# Reading an interface on MATA-HMG, one change at a time

The target is MATA-HMG from the fungus *Gigaspora margarita*, a protein of the HMG-box family, whose members typically bind DNA. The sequence used here may be one domain of it.

Target sequence: MDKMDIKMPNISEIQKLDVEELARGRNKSLNAFFLYRKEYTKRVIASGMKIKMTELSKTAANSWKNESKKVKKAYAEVSMRVDDLLQKRRQEKKHTRLSMIQIRKRFHKNQNSSII

The binder is a nanobody, a single antibody domain that reaches its target mainly through three loops, CDR1, CDR2 and CDR3.

Starting binder sequence: QVQLVESGGGLVQAGGSLRLSCAASGSILDVLVMGWYRQAPGKQREVVATSYSEDRTSYADSVKGRFTISRDNDKNTVDLQMNNLKPEDTADYYCRALIRLGPFGDGRYWGQGTQVTVSS

Computed backbone of the complex, before any changes:
């Protein structure tokens, strides 16, 4: 248990977390704790330490409880920035899909006019 | 449990000003982020301004220099001062908040919206 003291990022490092990477492959932003646990897990894997997932989740939760309010707020801010990016991407996807539907409708309409 | 209530919307002439306010109430441990979003008829909802902390804010390019977001953590309120309003600012304005509910849980909330109409 004492061997699981993983060095976590400070405020400046948290603010520089890659929002694009955190959003990749997701429909919904992780909350502040889950972003913290994701970073915690990443650092445990990088350390080469073998640990069961249940033990990892428990140690990550305990580590989070001991973090300052400022650190917890920093992760919450990242969570909101990721969520805003995901919402923007969803709206852009809807826009592109609607444009392609209109192009297909115009093409289909022209084909039907030729046939008639 | 948590409610956001907007106020301050209305009809204003171009070049005029309005101040929107949003109050958070209910079972709140901490208000983490507050912001304003808007949606004009037939348009996508967009972020207008976000208060990440009292010292850190973000604005949409279209409102920079005209709008100012401010927050009162004692009252759990966020205001949007809108100056030099333009007809393209006409929209429903929504408050959004990220609120700590417990040691591991946060909630995201929307207000009901308040209409701003800017006439020529």
């Amino acid at each position: 248990m004492d061997k699981m003291d993983i060095k976590m990022p400070n405020i400046s490092e948290i603010q520089k977390l890659d929002v694009e990477e955190l959003a990749r492959g997701r429909n919904k932003s992780l909350n502040a704790f889950f972003l913290y646990r994701k970073e915690y897990t990443k650092r445990v894997i990088a350390s080469g330490m073998k640990i069961k997932m249940t033990e990892l989740s428990k140690t990550a939760a305990n580590s989070w409880k001991n973090e300052s309010k400022k650190v917890k707020k920093a992760y919450a801010e990242v969570s909101m920035r990721v969520d805003d990016l995901l919402q923007k991407r969803r709206q852009e996807k809807k826009h592109t899909r609607l444009s392609m539907i209109q192009i297909r409708k115009r093409f289909h309409k022209n084909q039907n006019s030729s046939i008639i | 449990q948590v409610q956001l209530v907007e106020s301050g919307g209305g009809l204003v002439q171009a070049g005029g000003s309005l101040r929107l306010s949003c109050a958070a109430s209910g079972s709140i441990l901490d208000v983490l982020v507050m912001g304003w979003y808007r949606q004009a008829p037939g348009k996508q909802r967009e972020v207008v301004a976000t208060s990440y902390s009292e010292d850190r804010t973000s604005y949409a390019d279209s409102v920079k220099g005209r709008f100012t977001i401010s927050r009162d953590n004692d009252k759990n309120t966020v205001d949007l001062q809108m100056n030099n309003l333009k007809p393209e600012d006409t929209a429903d304005y929504y408050c959004r908040a990220l609120i700590r509910l417990g040691p591991f849980g946060d909630g995201r909330y929307w207000g009901q919206g308040t209409q701003v109409t800017v006439s020529s």

Residues are numbered sequentially along each chain, not by an antibody scheme. The site is mostly helical. One part offers the target's Phe33, Ala61 and Trp64, with Asn31 in a loop nearby. Lysines 65, 69, 72 and 73 add positive charge, while Glu77, Asp83 and Asp84 add negative charge further along. Ala76, Ser79 and Met80 lie among them.

The structures come from computation, and so does every verdict on whether a change raises, lowers or preserves binding; nothing here was measured. Each candidate is compared with the parent, the best design so far. Try to guess each answer before reading on.

## Serine in place of Gly105

Gly105 sits in the binder's CDR3 and has only marginal contact with the target's Asn31. The change adds a small polar side chain. Would you keep the serine variant or drop it?

Keep it; binding is predicted to improve, and this candidate becomes the parent. Ser105 itself touches Asn31 no more than glycine did. The gains appear elsewhere: the binder's Leu32 now also reaches Lys73, and the backbone of its Ser53 hydrogen-bonds to Glu77. The contacts don't show how a serine at 105 would cause either.

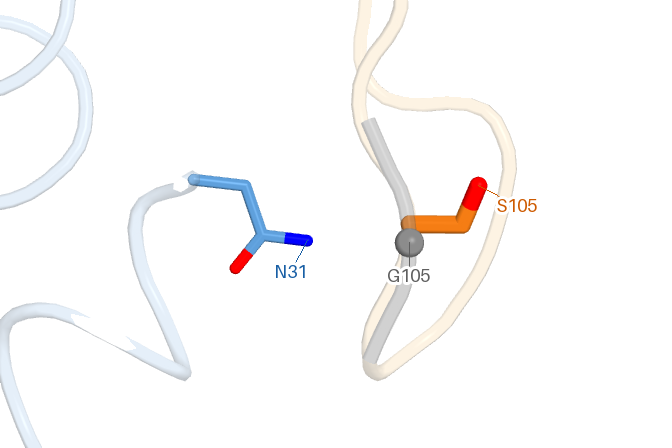
Serine in place of Gly105, with the target's Asn31 drawn; the old side chain is gray, the new one orange and the target's residue blue. Only one of the repeated predictions is pictured each time, with dashes for its possible hydrogen bonds; some don't hold up in repeat predictions, and the text doesn't count them.

## Arginine in place of Tyr52

Tyr52, in CDR2, rests against the target's Glu77. Close by, the binder's Arg56 forms a salt bridge with that same glutamate. Would ordering arginine in place of Tyr52 give me a better binder than I have now?

No, a much worse binder, by prediction, so the parent stays. Arg52 still lies against Glu77, but the salt bridge from Arg56 is gone. A likely reason is that a second positive charge competes for the one glutamate, and an aromatic ring is lost in the bargain.

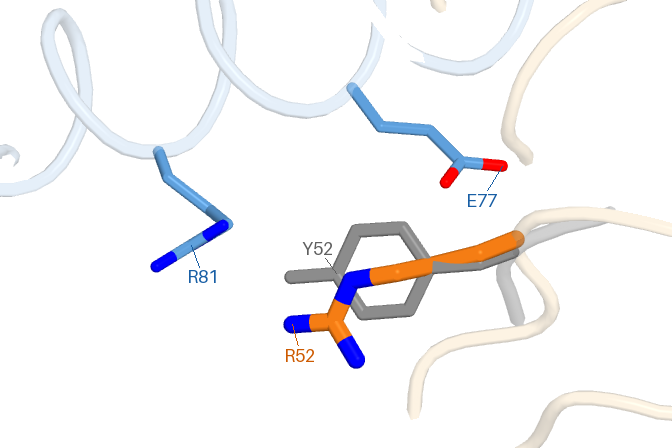
Arginine in place of Tyr52, with the target's Glu77 and Arg81 drawn.

## Glutamate in place of Arg100

Arg100, in CDR3, only grazes the target, near Ala32, Trp64, Lys72 and Ala76. The change reverses its charge. In a hypothetical where the parent acquires glutamate at 100, which direction would binding move?

Upward, most likely, and this candidate becomes the new parent. Glu100 settles into no lasting contact, and a few contacts are lost elsewhere, including the Ser53 hydrogen bond. Yet the binder's Asp106 now lies against Asn31, and its side chain hydrogen-bonds to the backbone of Ala32. The charge offers a plausible reason: arginine is poorly matched to a lysine-rich neighborhood, and glutamate suits it better even at a distance.

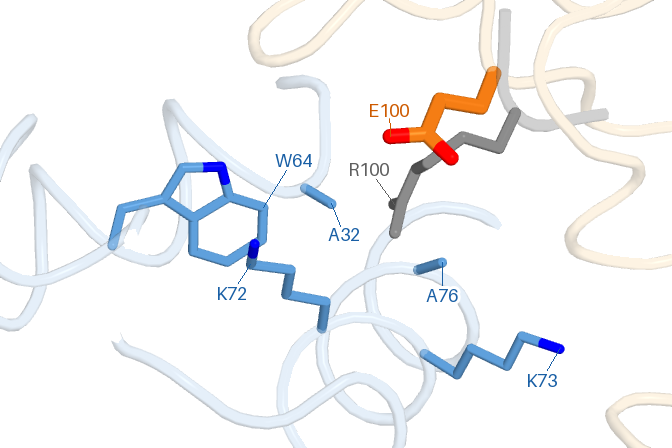
Glutamate in place of Arg100, with the target's Ala32, Trp64, Lys72, Lys73 and Ala76 drawn.

## Glutamine in place of Arg108

Arg108, near the end of CDR3, hydrogen-bonds to the target's Ser79 and lies against Asp83. Glutamine is still polar but carries no charge. Does glutamine in place of Arg108 hurt the binder's binding?

Yes, it is predicted to hurt binding, and the change is not kept. Gln108 stays beside Asp83 but loses the hydrogen bond to Ser79, and a salt bridge between the binder's Asp30 and Lys73 disappears too. Losing a positive charge next to an aspartate probably accounts for part of the cost.

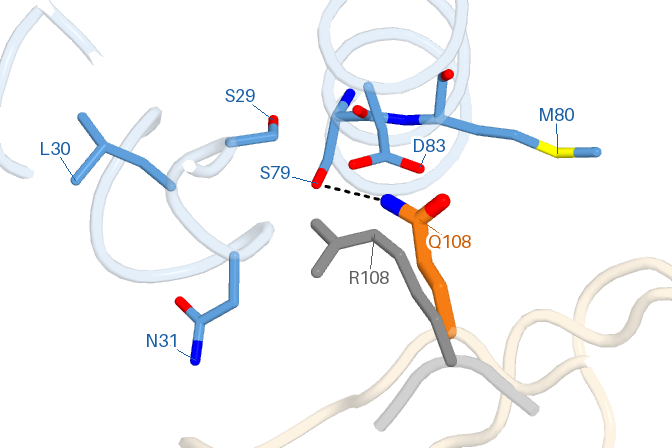
Glutamine in place of Arg108, with the target's Ser29, Leu30, Asn31, Ser79, Met80 and Asp83 drawn.

## Serine in place of Asp106

Asp106 is the CDR3 residue that lies against the target's Asn31 and hydrogen-bonds through its side chain to the backbone of Ala32. Serine is smaller and uncharged. Would you keep this serine variant or drop it?

Drop it; binding is expected to suffer badly. Ser106 keeps only a faint brush with Asn31, and the hydrogen bond to Ala32 is gone. Serine can form hydrogen bonds too, so its shorter side chain may simply fall short here.

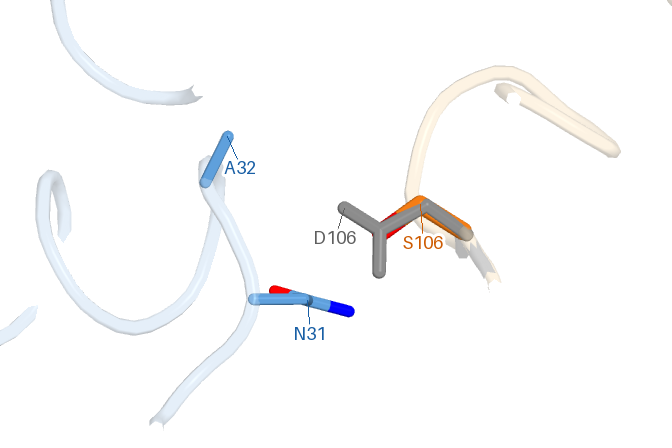
Serine in place of Asp106, with the target's Asn31 and Ala32 drawn.

## Asparagine in place of Phe104, with glutamine in place of Arg108

Two CDR3 changes arrive together. Phe104 fills a spot formed by the target's Phe33, Ala61, Trp64 and Lys65, and its backbone hydrogen-bonds to Asn31. Arg108 has the contacts with Ser79 and Asp83 already described. Would ordering this pair give me a better binder than I have now?

No, a far worse binder, according to the model, and the parent stands. The predicted complex is too uncertain for any new contacts to be read from it. Glutamine at 108 alone brought a smaller loss, so asparagine at 104 probably adds its own; a polar side chain is a poor replacement for a large nonpolar ring.

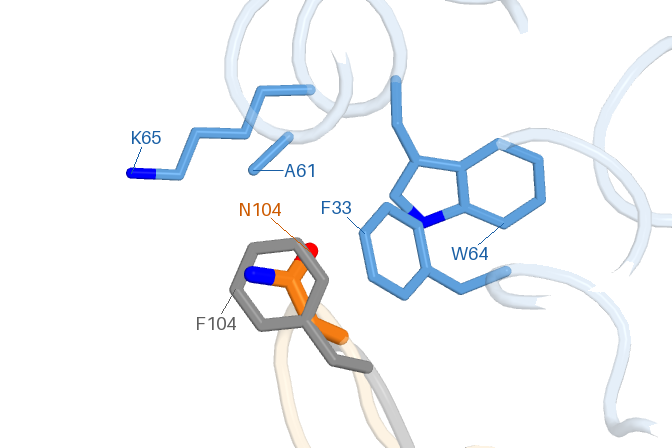
Asparagine in place of Phe104, with the target's Phe33, Ala61, Trp64 and Lys65 drawn.

## Aspartate in place of Leu98, with isoleucine in place of Pro103

Leu98, in CDR3, rests on the target's Ala76. Pro103, in the same loop, hydrogen-bonds to Trp64 through its backbone. In a hypothetical where the parent acquires both changes, which direction would binding move?

Downward, most likely, and by a large margin, so neither change is carried forward. Here too the model cannot place the binder reliably, which leaves no new contacts to compare. A charged aspartate is an unlikely partner for Ala76, but the pair cannot show how much of the loss belongs to either change.

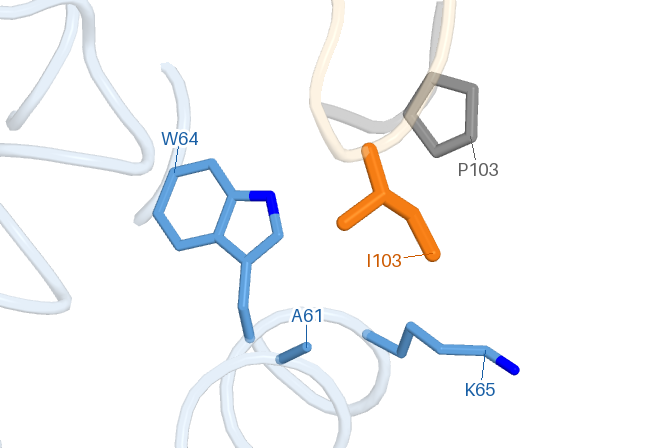
Isoleucine in place of Pro103, with the target's Ala61, Trp64 and Lys65 drawn.

## Phenylalanine in place of Tyr52

Back in CDR2, Tyr52 still lies against the target's Glu77. Phenylalanine keeps the ring and removes only the hydroxyl. Does this change hurt the binder's binding?

No, binding is essentially unchanged in the prediction, and the parent stays as it is. Phe52 keeps Glu77 and also touches Arg81. The tyrosine hydroxyl made no hydrogen bond to the target, which fits with its being dispensable.

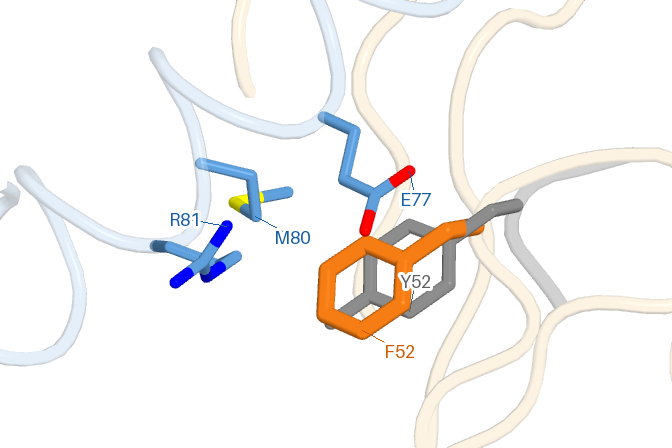
Phenylalanine in place of Tyr52, with the target's Glu77, Met80 and Arg81 drawn.

## Tyrosine in place of Phe104, with tyrosine in place of Asp106

This candidate puts tyrosines at two CDR3 positions. Phe104 covers the target's Phe33, Ala61, Trp64 and Lys65, with a backbone hydrogen bond to Asn31; Asp106 touches Asn31 and hydrogen-bonds to the backbone of Ala32. Would you keep the double-tyrosine variant or drop it?

Drop it; the model expects binding to suffer heavily. Tyr104 holds on to only Phe33 and Trp64. Tyr106 gains surface, touching Asn31, Ala32 and Trp64, but loses the hydrogen bond. Losing Asp106 was already costly with serine, so it probably matters here as well; what tyrosine does at 104 remains unresolved.

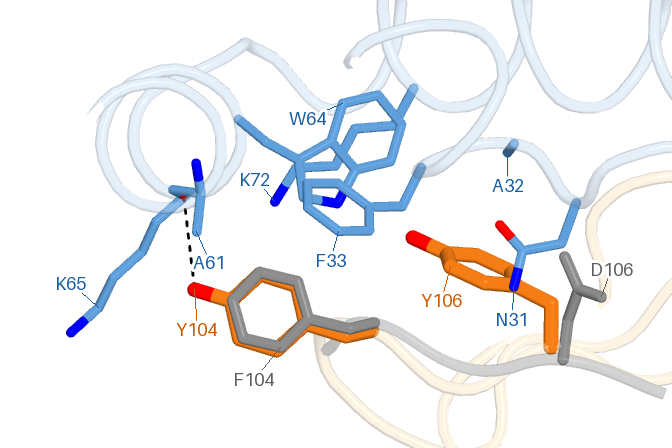
Tyrosine in place of both Phe104 and Asp106, with the target's Asn31, Ala32, Phe33, Ala61, Trp64, Lys65 and Lys72 drawn.

## Tyrosine in place of Leu32

Leu32, in CDR1, rests on the target's Ala76. Tyrosine is larger, with an aromatic ring and a hydroxyl. Would ordering tyrosine in place of Leu32 give me a better binder than I have now?

No, an equivalent binder, as far as the prediction can tell, and the parent is unchanged. Tyr32 touches Lys73 as well as Ala76, and the binder's Val33 and Ser53 pick up contacts with Glu77 and Lys73. These extra contacts bring no predicted gain, and they don't explain why.

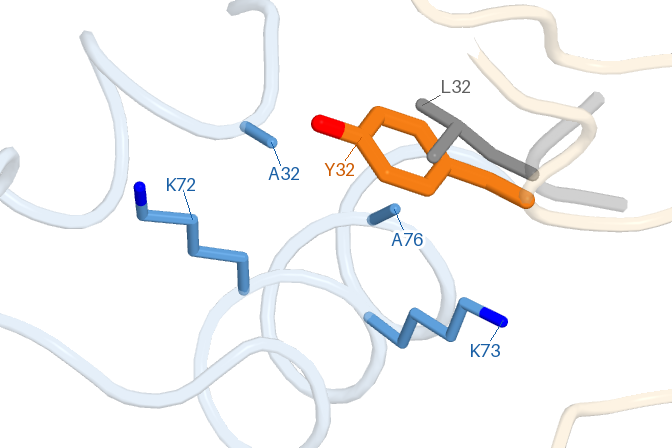
Tyrosine in place of Leu32, with the target's Ala32, Lys72, Lys73 and Ala76 drawn.

## Tyrosine in place of Leu32, with phenylalanine in place of Tyr52

Now the two preceding single changes at these positions are made together. In the parent, Leu32 rests on the target's Ala76 and Tyr52 on Glu77. In a hypothetical where the parent acquires both, which direction would binding move?

Upward, most likely, and the pair becomes the new parent. Tyr32 touches Lys73 and Ala76; Phe52 touches Glu77 and Arg81. Each residue makes the same contacts it made alone, when binding was predicted to stay level. The benefit therefore belongs to the combination, and the contacts don't reveal its source.

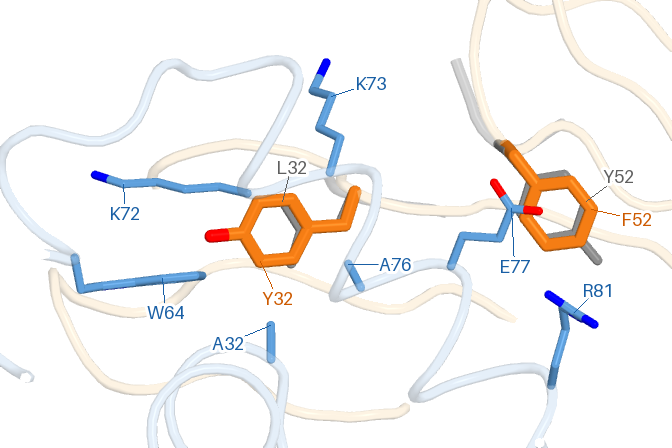
Tyrosine in place of Leu32 and phenylalanine in place of Tyr52, with the target's Ala32, Trp64, Lys72, Lys73, Ala76, Glu77 and Arg81 drawn.

## Methionine in place of Leu98

Leu98 still rests on the target's Ala76. Methionine is also nonpolar, but longer and more flexible. Does methionine in place of Leu98 hurt the binder's binding?

No, predicted binding is essentially unchanged, and the parent keeps its leucine. Met98 reaches Ser79 as well as Ala76, and the binder's Arg108 now touches Met80. One nonpolar side chain seems to do about as well as the other here.

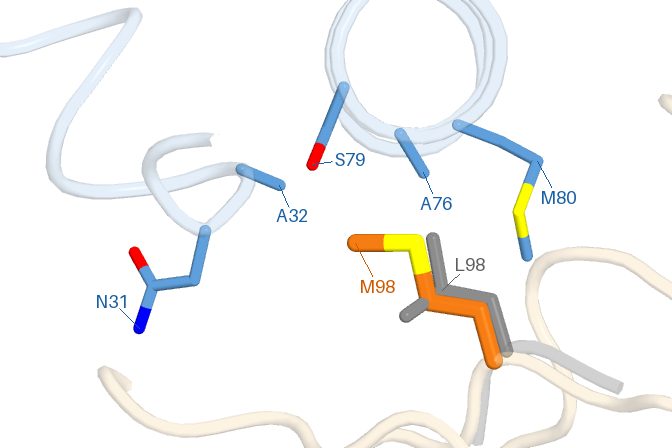
Methionine in place of Leu98, with the target's Asn31, Ala32, Ala76, Ser79 and Met80 drawn.

## Asparagine in place of Arg96, with phenylalanine in place of Leu98

Arg96, at the start of CDR3, lies on the target's Met80 and forms a salt bridge with Asp83. Leu98 rests on Ala76. The pair gives up a charge and adds an aromatic ring. Would you keep this double variant or drop it?

Keep it; binding is predicted to improve, and this candidate becomes the parent. Asn96 barely meets Met80, and the salt bridge is gone. Phe98, however, spreads over Ala32, Ala76, Ser79 and Met80, while Asp106 gains a backbone hydrogen bond to Asn31. The broad nonpolar contact may outweigh the lost charge pair, though the two changes were not tested separately.

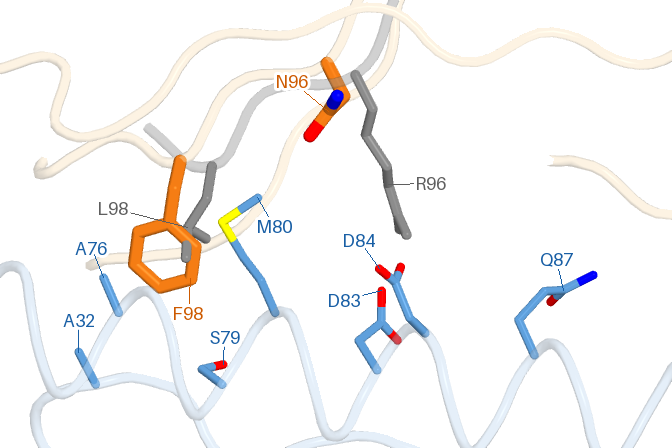
Phenylalanine in place of Leu98 and asparagine in place of Arg96, with the target's Ala32, Ala76, Ser79, Met80, Asp83, Asp84 and Gln87 drawn.

## Leucine in place of Arg56

Arg56, in CDR2, forms a salt bridge with the target's Glu77. Leucine is nonpolar and has no charge to offer. Would ordering leucine in place of Arg56 give me a better binder than I have now?

No, a worse binder is the prediction, and the parent keeps its arginine. Leu56 finds no steady contact with the target. The likely reason is plain: Glu77 loses its oppositely charged partner.

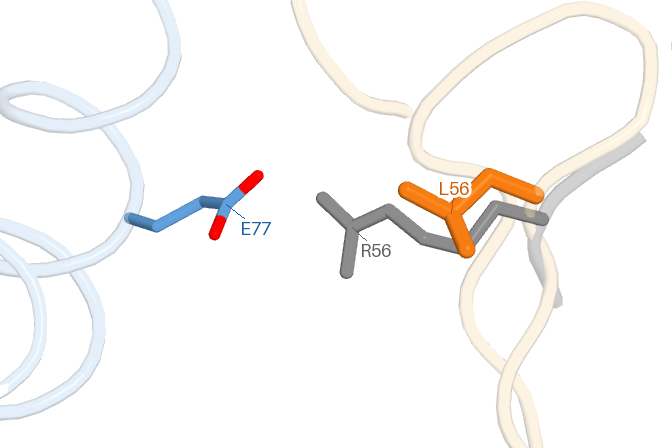
Leucine in place of Arg56, with the target's Glu77 drawn.

## Glutamine in place of Tyr32, with threonine in place of Pro103

In the parent, Tyr32 lies across the target's Lys72 and Lys73, and the backbone of Pro103 hydrogen-bonds to Trp64. In a hypothetical where the parent acquires both changes, which direction would binding move?

Downward, most likely, so the pair is dropped. Gln32 touches Lys73 and Ala76 but not Lys72, while Thr103 keeps the backbone hydrogen bond to Trp64. Losing the aromatic ring at 32 may contribute, but the pair doesn't separate the two effects.

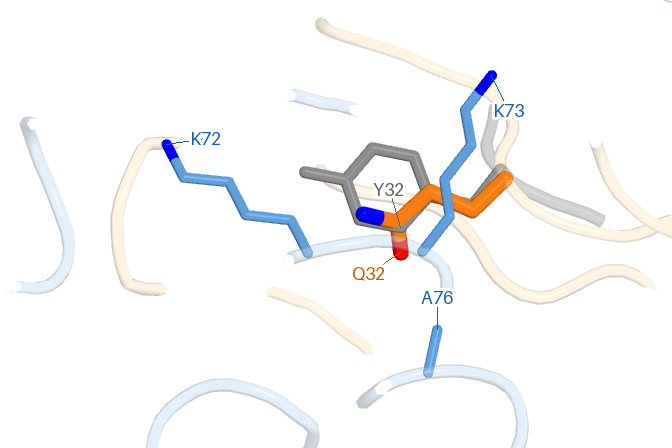
Glutamine in place of Tyr32, with the target's Lys72, Lys73 and Ala76 drawn.

## Tyrosine in place of Phe98

Phe98 covers the target's Ala32, Ala76, Ser79 and Met80. Tyrosine keeps the ring and adds a hydroxyl. Does tyrosine in place of Phe98 hurt the binder's binding?

No, binding is predicted to hold about level, and the parent keeps phenylalanine. Tyr98 hydrogen-bonds to the backbone of Ala32 and still touches Ala76, Ser79 and Met80. Meanwhile, Asp106 loses a hydrogen bond to the backbone of Phe33, so gain and loss may roughly cancel.

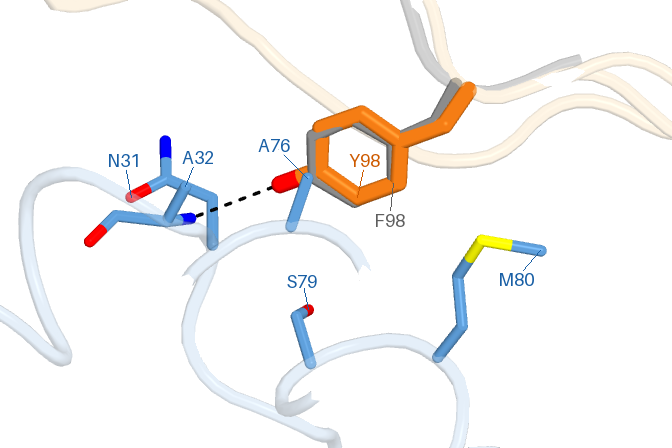
Tyrosine in place of Phe98, with the target's Asn31, Ala32, Ala76, Ser79 and Met80 drawn.

## Leucine in place of Phe104

Phe104 still fills the spot lined by the target's Phe33, Ala61, Trp64 and Lys65. Leucine is nonpolar too, but smaller and without a ring. Would you keep the leucine variant or drop it?

Either way; the model sees no real shift in binding, and the parent remains in place. Leu104 gives up Trp64 but keeps Phe33, Ala61 and Lys65. A nonpolar side chain of moderate size seems to be enough here.

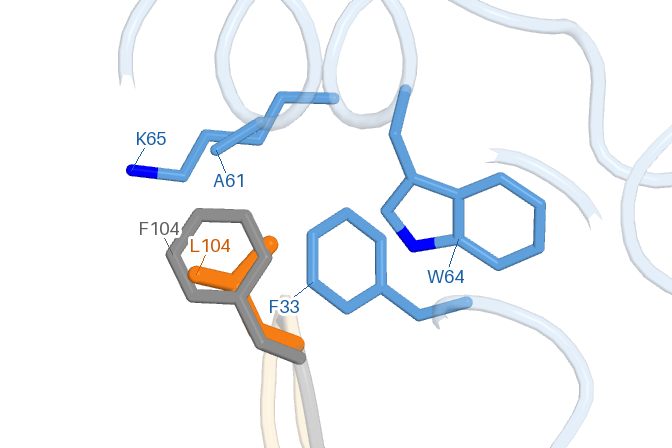
Leucine in place of Phe104, with the target's Phe33, Ala61, Trp64 and Lys65 drawn.

## The design that remains

The overall best is the last parent, with Tyr32, Phe52, Asn96, Phe98, Glu100 and Ser105 in place of the starting residues. It is predicted to bind far better than the starting design.

Final binder sequence: QVQLVESGGGLVQAGGSLRLSCAASGSILDVYVMGWYRQAPGKQREVVATSFSEDRTSYADSVKGRFTISRDNDKNTVDLQMNNLKPEDTADYYCNAFIELGPFSDGRYWGQGTQVTVSS

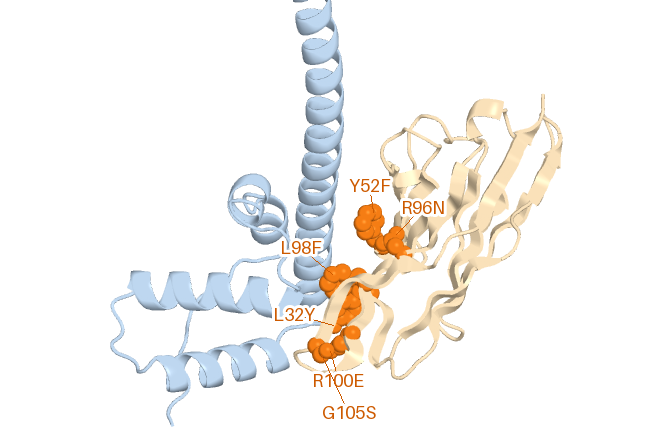
The whole final complex, with the target in pale blue, the binder in pale orange and the side chains that differ from the start as orange spheres.

## What this target wants from a binder

The predictions favor a nonpolar side chain at 104, set among the target's Phe33, Ala61, Trp64 and Lys65. Phenylalanine and leucine do about equally well there; asparagine and tyrosine appeared only in pairs that lost heavily. Position 98 also favors nonpolar or aromatic residues near Ala76. Phenylalanine gives the widest contact, but its gain came together with asparagine at 96.

Charge should match its surroundings. Arg56 facing Glu77 and Arg108 facing Asp83 are both worth keeping, since an uncharged replacement at either is predicted to weaken binding. At 100, near the lysines, glutamate is favored over arginine. Asp106 is the most clearly supported polar contact: serine alone in its place brings a large predicted loss.

At 52, an aromatic residue suits the spot beside Glu77, and arginine is the one to avoid. Tyrosine at 32 helps only alongside phenylalanine at 52. Some questions stay open: isoleucine and threonine at 103 were tried only within losing pairs, and the benefit of serine at 105 has no clear explanation in the contacts.